# Side-chain swaps in a minibinder against single-stranded DNA-binding protein

The binder covers a surface of single-stranded DNA-binding protein built mostly from β-strands, where exposed aromatic and aliphatic side chains lie among polar and charged ones. It has 78 residues and three helices.

Target sequence: MSNFRNHVQLIGNVGEDPKITLLDGDRKVANFPMATNEYYTNAKGEKVQNTDWHQVVAWGKTADILEKYTAKGSEIGVRGKIKTRTYTTEDGNQRYVTEVVADEVLLMGSKPITDTAKASNEKPSSSKRTSAQKDA

Starting binder sequence: GLSVLEARMRRILRRAPPEMRPKLRRIFAKLLRDGREALRRYARDPSPVARNFARDYVNQALDMVEEELARRARRAAQ

Modelled complex:
């Protein structure tokens, strides 16, 4: 199903719990920012991390998967296409928004919260961050 | 802010079938609550994508609502 004219694949982290809008039980959309990281050595020889943000949109069954199996911090892959939308801002200017419309999601098995996985992945992820802080 | 999007929400409600209005009000309340939280969270992020996430996503969600209302109107006219 890939369209060489317009095809995007990203692997990165969900930046917010996906925002779910459900209208009539069949029309569901998920929206979330997704961060991708790139590591490189700059002209001075220093190692640098560059983070890019992408607005991701998913519909229907793909939105269901994101709602059920992802949360802020989850590492996922998305595959789909880019689309540009316009709207008028409060000051009267046009704003162009480029979105990744995800058709497929790859679950990378990480969960930022403690719940046991219950879908097709039978191994729970337990990479829960401990927040205990020791006083000296 | 979100004030232009709030005005758009009011226009959508006026045009929506009465039976849909309670659900649309709940959707819009959630969009505004989540949108304001995201605006605060990303206010100083160096990425313009992150800074604009809230307005962009609320706008996209409203496009979905309007498309669905239009789709229902076309089906009712068949």
């Amino acid at each position: 199903m890939s369209n060489f004219r317009n095809h995007v694949q990203l692997i990165g982290n969900v930046g917010e719990d996906p925002k779910i809008t459900l209208l009539d039980g069949d029309r569901k959309v998920a929206n979330f920012p997704m961060a991708t990281n790139e590591y490189y050595t700059n002209a001075k020889g220093e190692k640098v991390q560059n983070t890019d943000w992408h607005q991701v949109v998913a519909w229907g069954k793909t939105a269901d998967i994101l709602e059920k199996y992802t949360a802020k911090g989850s590492e996922i892959g998305v595959r789909g296409k880019i689309k540009t939308r316009t709207y008028t801002t409060e000051d009267g200017n046009q704003r162009y928004v480029t979105e990744v419309v995800a058709d497929e999601v790859l679950l990378m098995g990480s969960k930022p919260i403690t719940d046991t996985a219950k879908a097709s992945n039978e191994k729970p992820s337990s990479s829960k961050r401990t927040s205990a802080q020791k006083d000296a | 802010g979100l004030s232009v999007l709030e005005a758009r929400m009011r226009r959508i409600l006026r045009r929506a079938p009465p039976e849909m209005r309670p659900k649309l009000r709940r959707i819009f309340a959630k969009l505004l609550r989540d949108g304001r939280e995201a605006l605060r969270r990303y206010a100083r992020d160096p990425s313009p994508v992150a800074r604009n996430f809230a307005r962009d996503y609320v706008n996209q969600a409203l496009d979905m609502v309007e498309e669905e209302l239009a789709r229902r109107a076309r089906r009712a006219a068949q």

All structures and effects on binding are model predictions, and none has been measured. Each trial applies one or two swaps to the best design so far and is compared with it.

## 1. V4K

V4K ranks level with the starting design and is not kept. Near the start of helix 1, valine rests against target E90 and hydrogen-bonds to it through the backbone. Lysine keeps the packing and adds a salt bridge to target D91, but that hydrogen bond and one from binder S3 disappear, perhaps cancelling the gain.

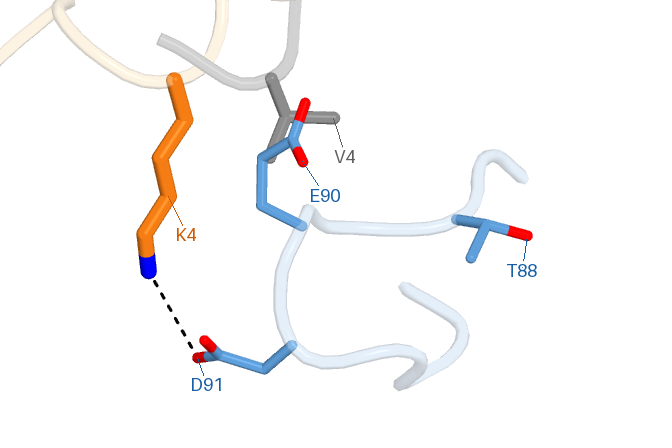
V4K beside target T88, E90 and D91, with the old side chain gray, the new one orange and target residues blue. In every panel, a dashed line is a polar contact in that particular model; the text counts only contacts that most of the models share.

## 2. L2F+A50V

L2F+A50V scores far below the starting design and is dropped. Beforehand, L2 in the N-terminal loop makes a backbone hydrogen bond to target E90, while A50 in helix 3 has no consistent contact. The variant cannot be placed reliably on the target, so neither swap can be singled out.

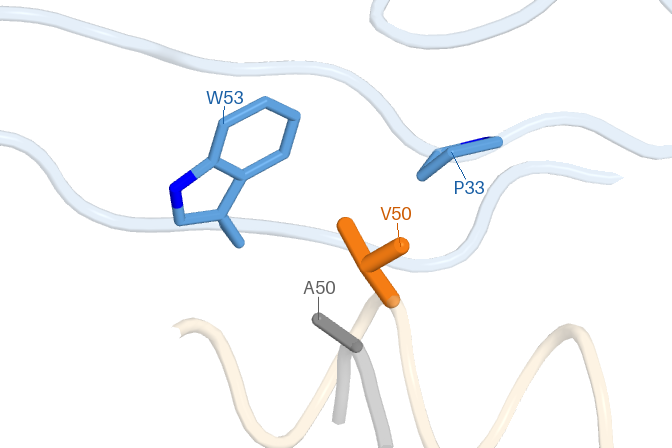
A50V with target P33 and W53.

## 3. L24F

With L24F, predicted binding is unchanged, and leucine stays. This helix 2 residue only grazes target L23, and phenylalanine finds no lasting partner, suggesting a marginal position.

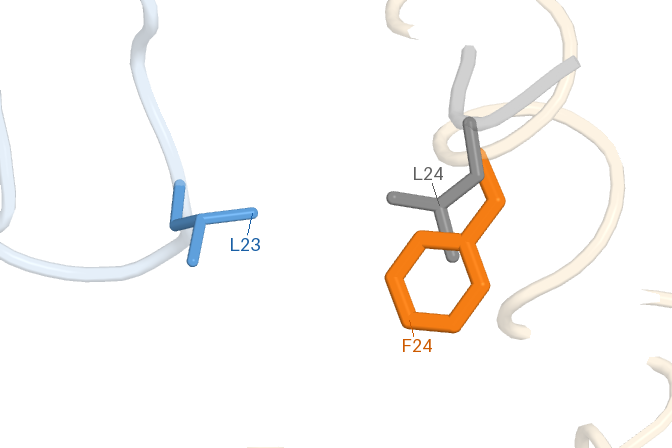
L24F with target L23.

## 4. Y57F

Y57F ranks higher and becomes the best design so far. Both rings lie against target K19 and N31 from the middle of helix 3, so the contacts do not explain the gain. Possibly the tyrosine hydroxyl is partly buried without a good hydrogen-bond partner, a cost phenylalanine avoids.

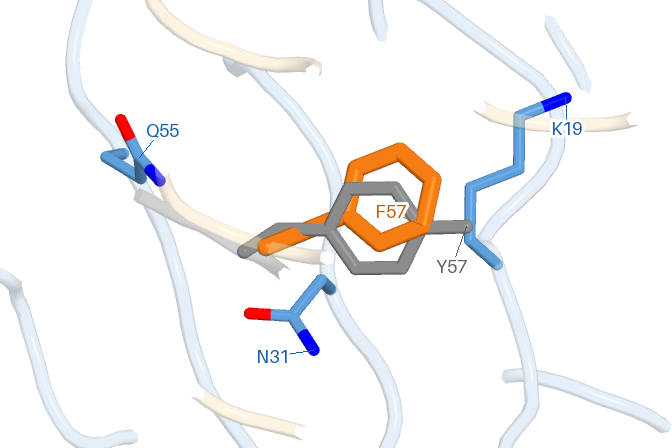
Y57F with target K19, N31 and Q55.

## 5. Y42I

Y42I reduces predicted binding and is discarded. The helix 2 tyrosine hydrogen-bonds to the backbone of target G15, whereas isoleucine makes no stable contact. The shorter, nonpolar side chain probably lacks both the reach and the chemistry for this target loop.

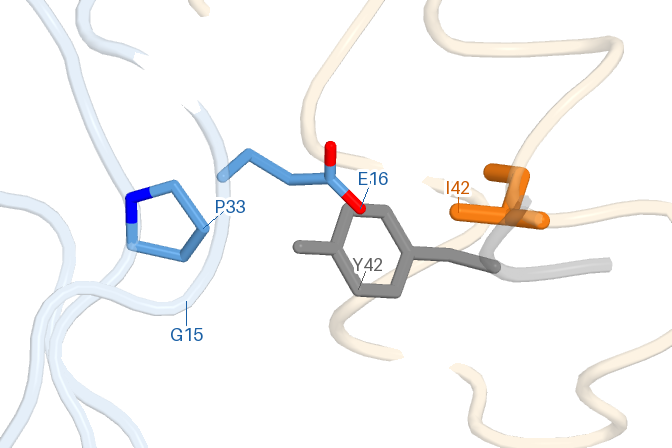
Y42I with target G15, E16 and P33.

## 6. R41K+E67D

R41K+E67D scores above the best design so far, and both swaps are carried forward. In helix 2, lysine retains arginine's salt bridge to target E16, without the packing. In helix 3, aspartate retains glutamate's bridge to target R27.

Lysine here also avoids arginine's close approach to the like-charged target K72. Less repulsion may help, but that approach reappears in later modelling, and neither swap is tested alone.

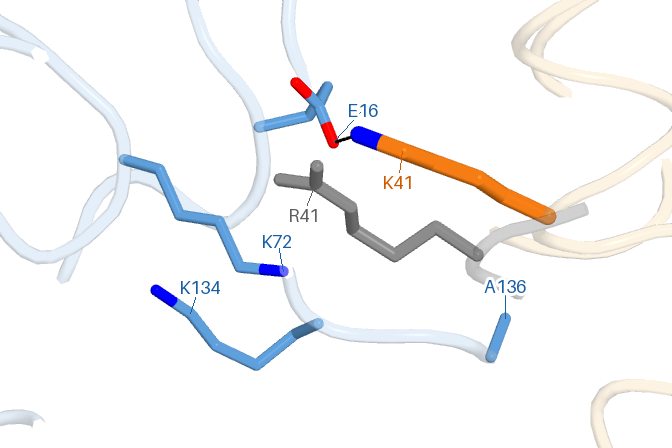
R41K with target residues including E16 and K72.

## 7. D56T+M64L

D56T+M64L, both in helix 3, ranks far lower and is dropped. Binder D56 hydrogen-bonds to target Y87, lies against Y87 and V97, and forms a salt bridge with R95. Threonine gives these up, keeping a backbone bond to target R85 and touching E99. Leucine at 64 preserves most of methionine's packing, trading target T21 for L23. The disruption looks greater at 56, but either swap could be responsible.

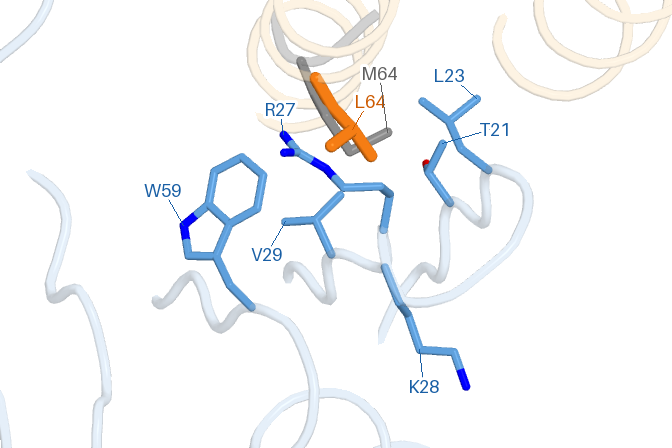
M64L with target T21, L23, R27, K28, V29 and W59.

## 8. K41Y+N59I

Predicted binding is sharply reduced by K41Y+N59I, and neither swap is kept. Tyrosine cannot replace lysine's salt bridge and only brushes target E16 and K72. In helix 3, isoleucine meets target Y87 as asparagine does. Binder S3 and V4 also lose their hydrogen bonds to target E90. The missing charge pair is a plausible cause, though it is not isolated.

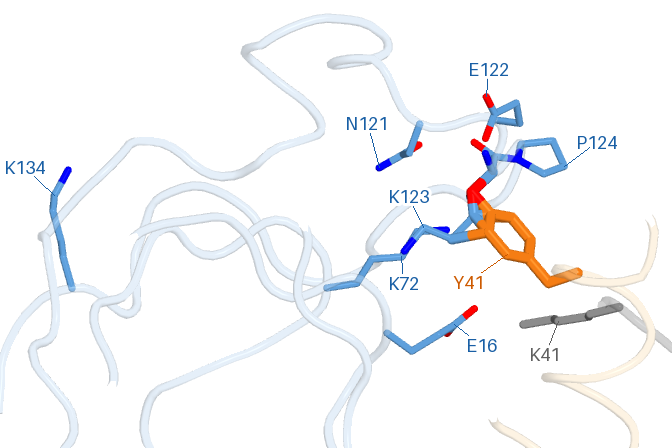
K41Y with target residues including E16 and K72.

## 9. A61G

A61G scores far below the best design so far, so alanine remains. Its methyl group sits against target T21, and the glycine variant has no dependable bound arrangement. Glycine probably both removes a snug contact and destabilizes helix 3.

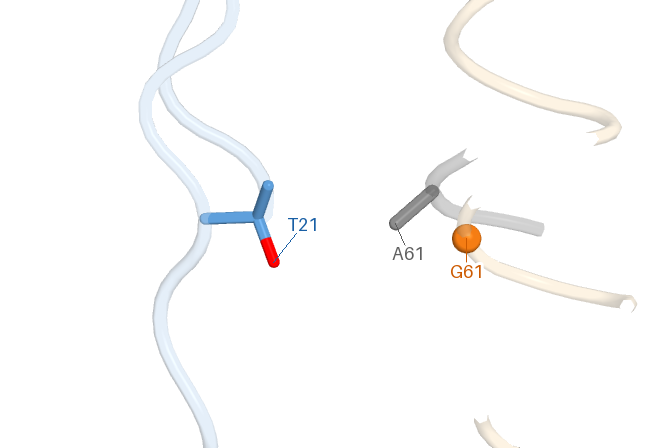
A61G with target T21.

## 10. L2N+E68L

L2N+E68L ranks far lower and is set aside. Binder L2 only skims target E90 at this stage, while E68, late in helix 3, touches target L23 and pairs with R27. Leucine cannot form that salt bridge, but the variant's placement is too uncertain to show new contacts or apportion the loss.

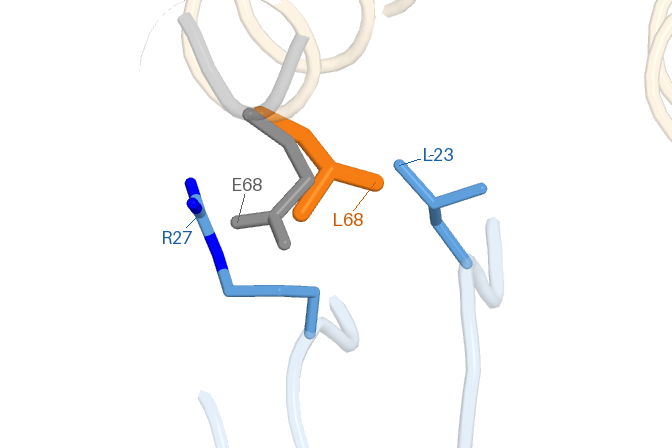
E68L with target L23 and R27, the variant superimposed on the earlier design's pose.

## 11. Q60N

Q60N scores below the best design so far and is not retained. From helix 3, glutamine lies against target V57, W59 and R85 and hydrogen-bonds to E99. Asparagine, one methylene shorter, bonds to target N31 and E99 but keeps only the V57 packing. Reach seems to matter more here than an added hydrogen bond.

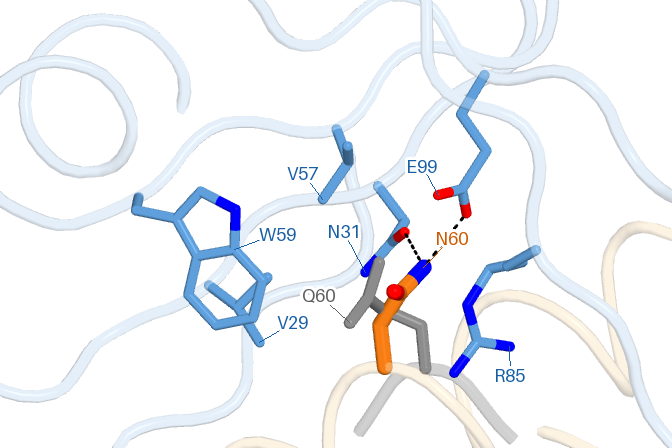
Q60N with target V29, N31, V57, W59, R85 and E99.

## 12. K30R

K30R reduces predicted binding, and lysine stays. Its amine hydrogen-bonds from helix 2 to the backbone of target I20. Arginine holds no persistent contact, and binder D34 loses its packing against target K19. Since the charge is conserved, geometry is the likelier explanation.

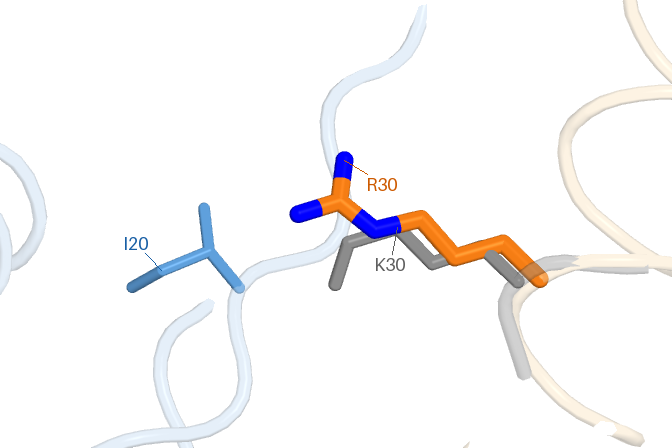
K30R with target I20.

## 13. A50M

Predicted binding is improved by A50M, which joins the best design so far. Where alanine has no regular partner, methionine extends from early helix 3 to target P33 and W53. Its long, flexible side chain probably covers a hydrophobic patch that alanine leaves open. The valine of trial 2 is shorter and branched, but its effect cannot be separated from that of L2F.

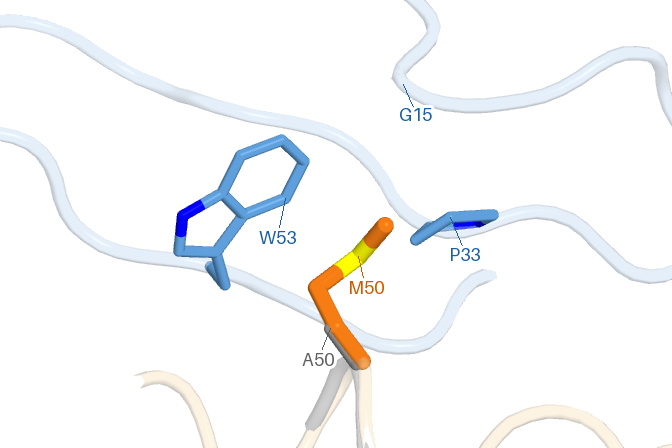
A50M with target G15, P33 and W53.

## 14. R55Y

R55Y leaves the ranking about the same and is not adopted. Both side chains meet target Y87 from helix 3, and tyrosine also reaches E90. That gain may be offset as binder N59 loses its hydrogen bond to target R85, and binder Q60 its contact with target V57.

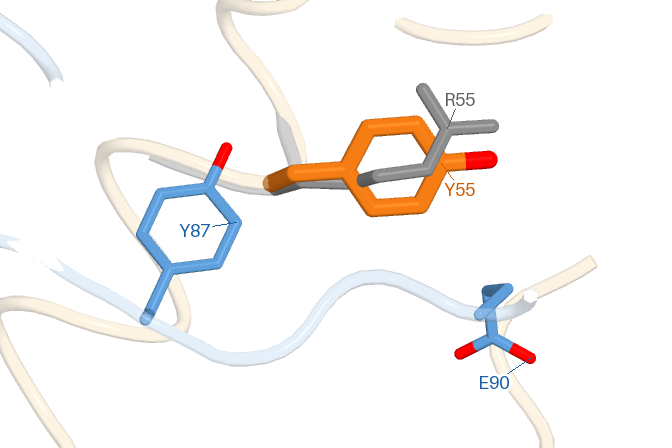
R55Y with target Y87 and E90.

## 15. V4K+K23R

V4K+K23R scores level with the best design so far, which stands. This time K4 preserves valine's contacts with target E90 and adds a hydrogen bond to the T89 backbone. In helix 2, R23 exchanges packing against target L23 and D24 for a salt bridge with D24. Such polar contacts may yield little where water competes for them.

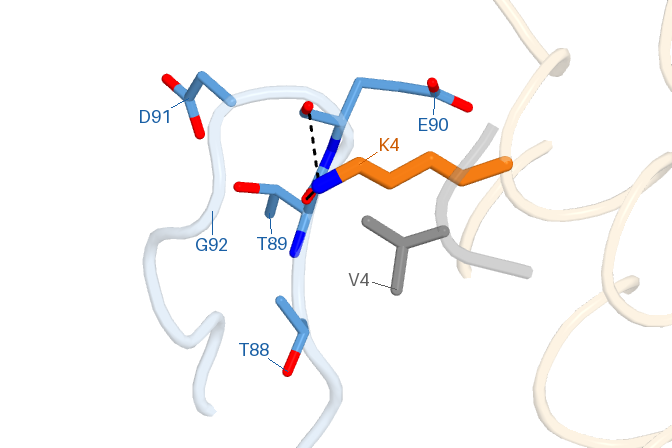
V4K with target T88, T89, E90, D91 and G92.

## 16. F57G

F57G ranks lower and is discarded. The ring's packing against target K19 and N31 disappears, leaving glycine in only glancing contact with N31 and Q55. Binder F53 also loses touch with target N31. Together with trial 4, this suggests a preference for a nonpolar ring, although glycine may also weaken the helix.

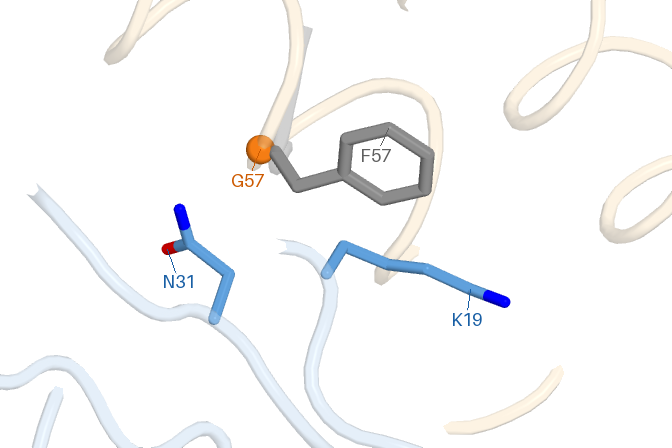
F57G with target K19 and N31.

## 17. S3A+D56N

Predicted binding is unchanged with S3A+D56N, and neither swap is kept. In helix 1, alanine loses serine's side-chain hydrogen bond to target E90 but keeps the backbone one. N56 retains the backbone bond to target R85 and touches Q55, giving up Y87, R95 and V97. The aspartate's salt bridge thus appears dispensable, which cautions against blaming trial 7 on lost charge alone.

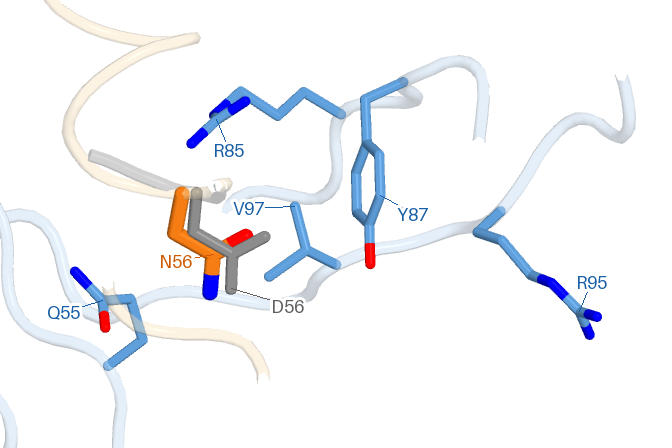
D56N with target Q55, R85, Y87, R95 and V97.

## 18. G1S

G1S ranks alongside the best design so far and is not carried forward. Either residue at the binder's N-terminus merely brushes target E90, consistent with a minor role.

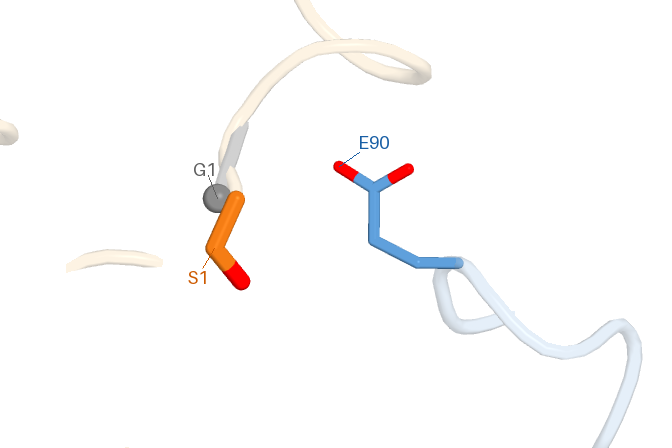
G1S with target E90.

## 19. N52W

N52W scores about the same, so asparagine remains. Tryptophan preserves this helix 3 position's contact with target R95 and adds T89. Meanwhile binder V49 parts from target H54, and binder R55 from target Y87, so the extra bulk seems only to redistribute packing.

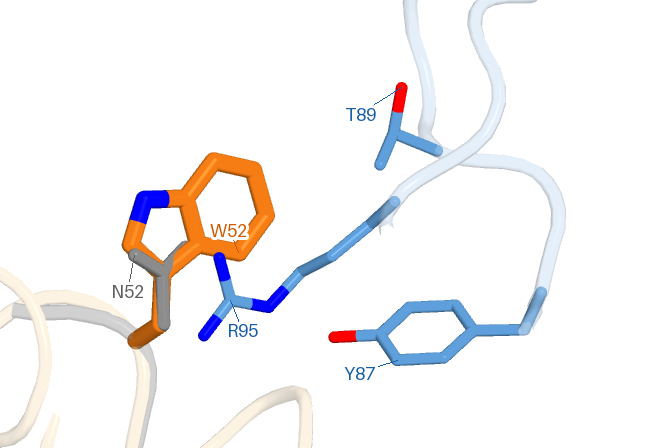
N52W with target Y87, T89 and R95.

## The best design overall

The best design carries R41K+A50M+Y57F+E67D. It ranks far higher than the start, and its interface is predicted with confidence.

Final binder sequence: GLSVLEARMRRILRRAPPEMRPKLRRIFAKLLRDGREALRKYARDPSPVMRNFARDFVNQALDMVEDELARRARRAAQ

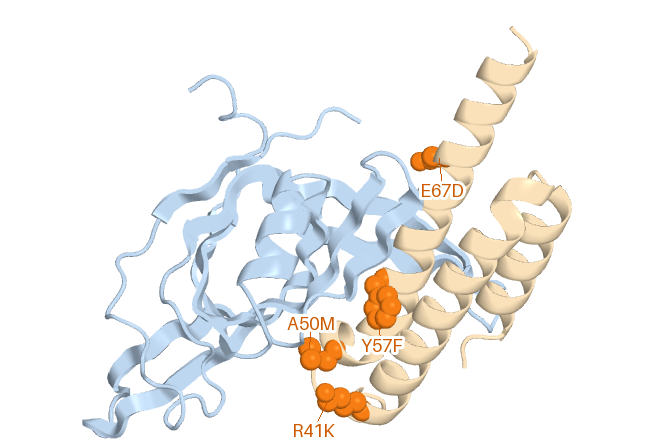
The final complex, with the target pale blue, the binder pale orange and side chains that differ from the start as orange spheres.

## What this target wants from a binder

The predictions favor an interface carried by helix 3 lying across the target's strands. They prefer a long hydrophobic side chain at 50 for target P33 and W53, phenylalanine at 57 for K19 and N31, glutamine's reach at 60 for V57 and W59, and alanine over glycine at 61 for T21. Binder F53 and M64 also pack broadly, though neither is tested alone.

On helix 2, they favor well-matched polar groups: lysine at 30 for the target I20 backbone and tyrosine at 42 for the G15–E16 loop. Lysine at 41, facing target E16, is favored in combination with aspartate at 67 on helix 3.

The swaps to avoid are glycine at 57 or 61, a shortened side chain at 42 or 60, and arginine at 30. L2F+A50V, D56T+M64L, K41Y+N59I and L2N+E68L are strongly disfavored as pairs. Larger or aromatic side chains at 24, 52 and 55, and the new polar contacts at 4 and 23, leave predicted binding about the same.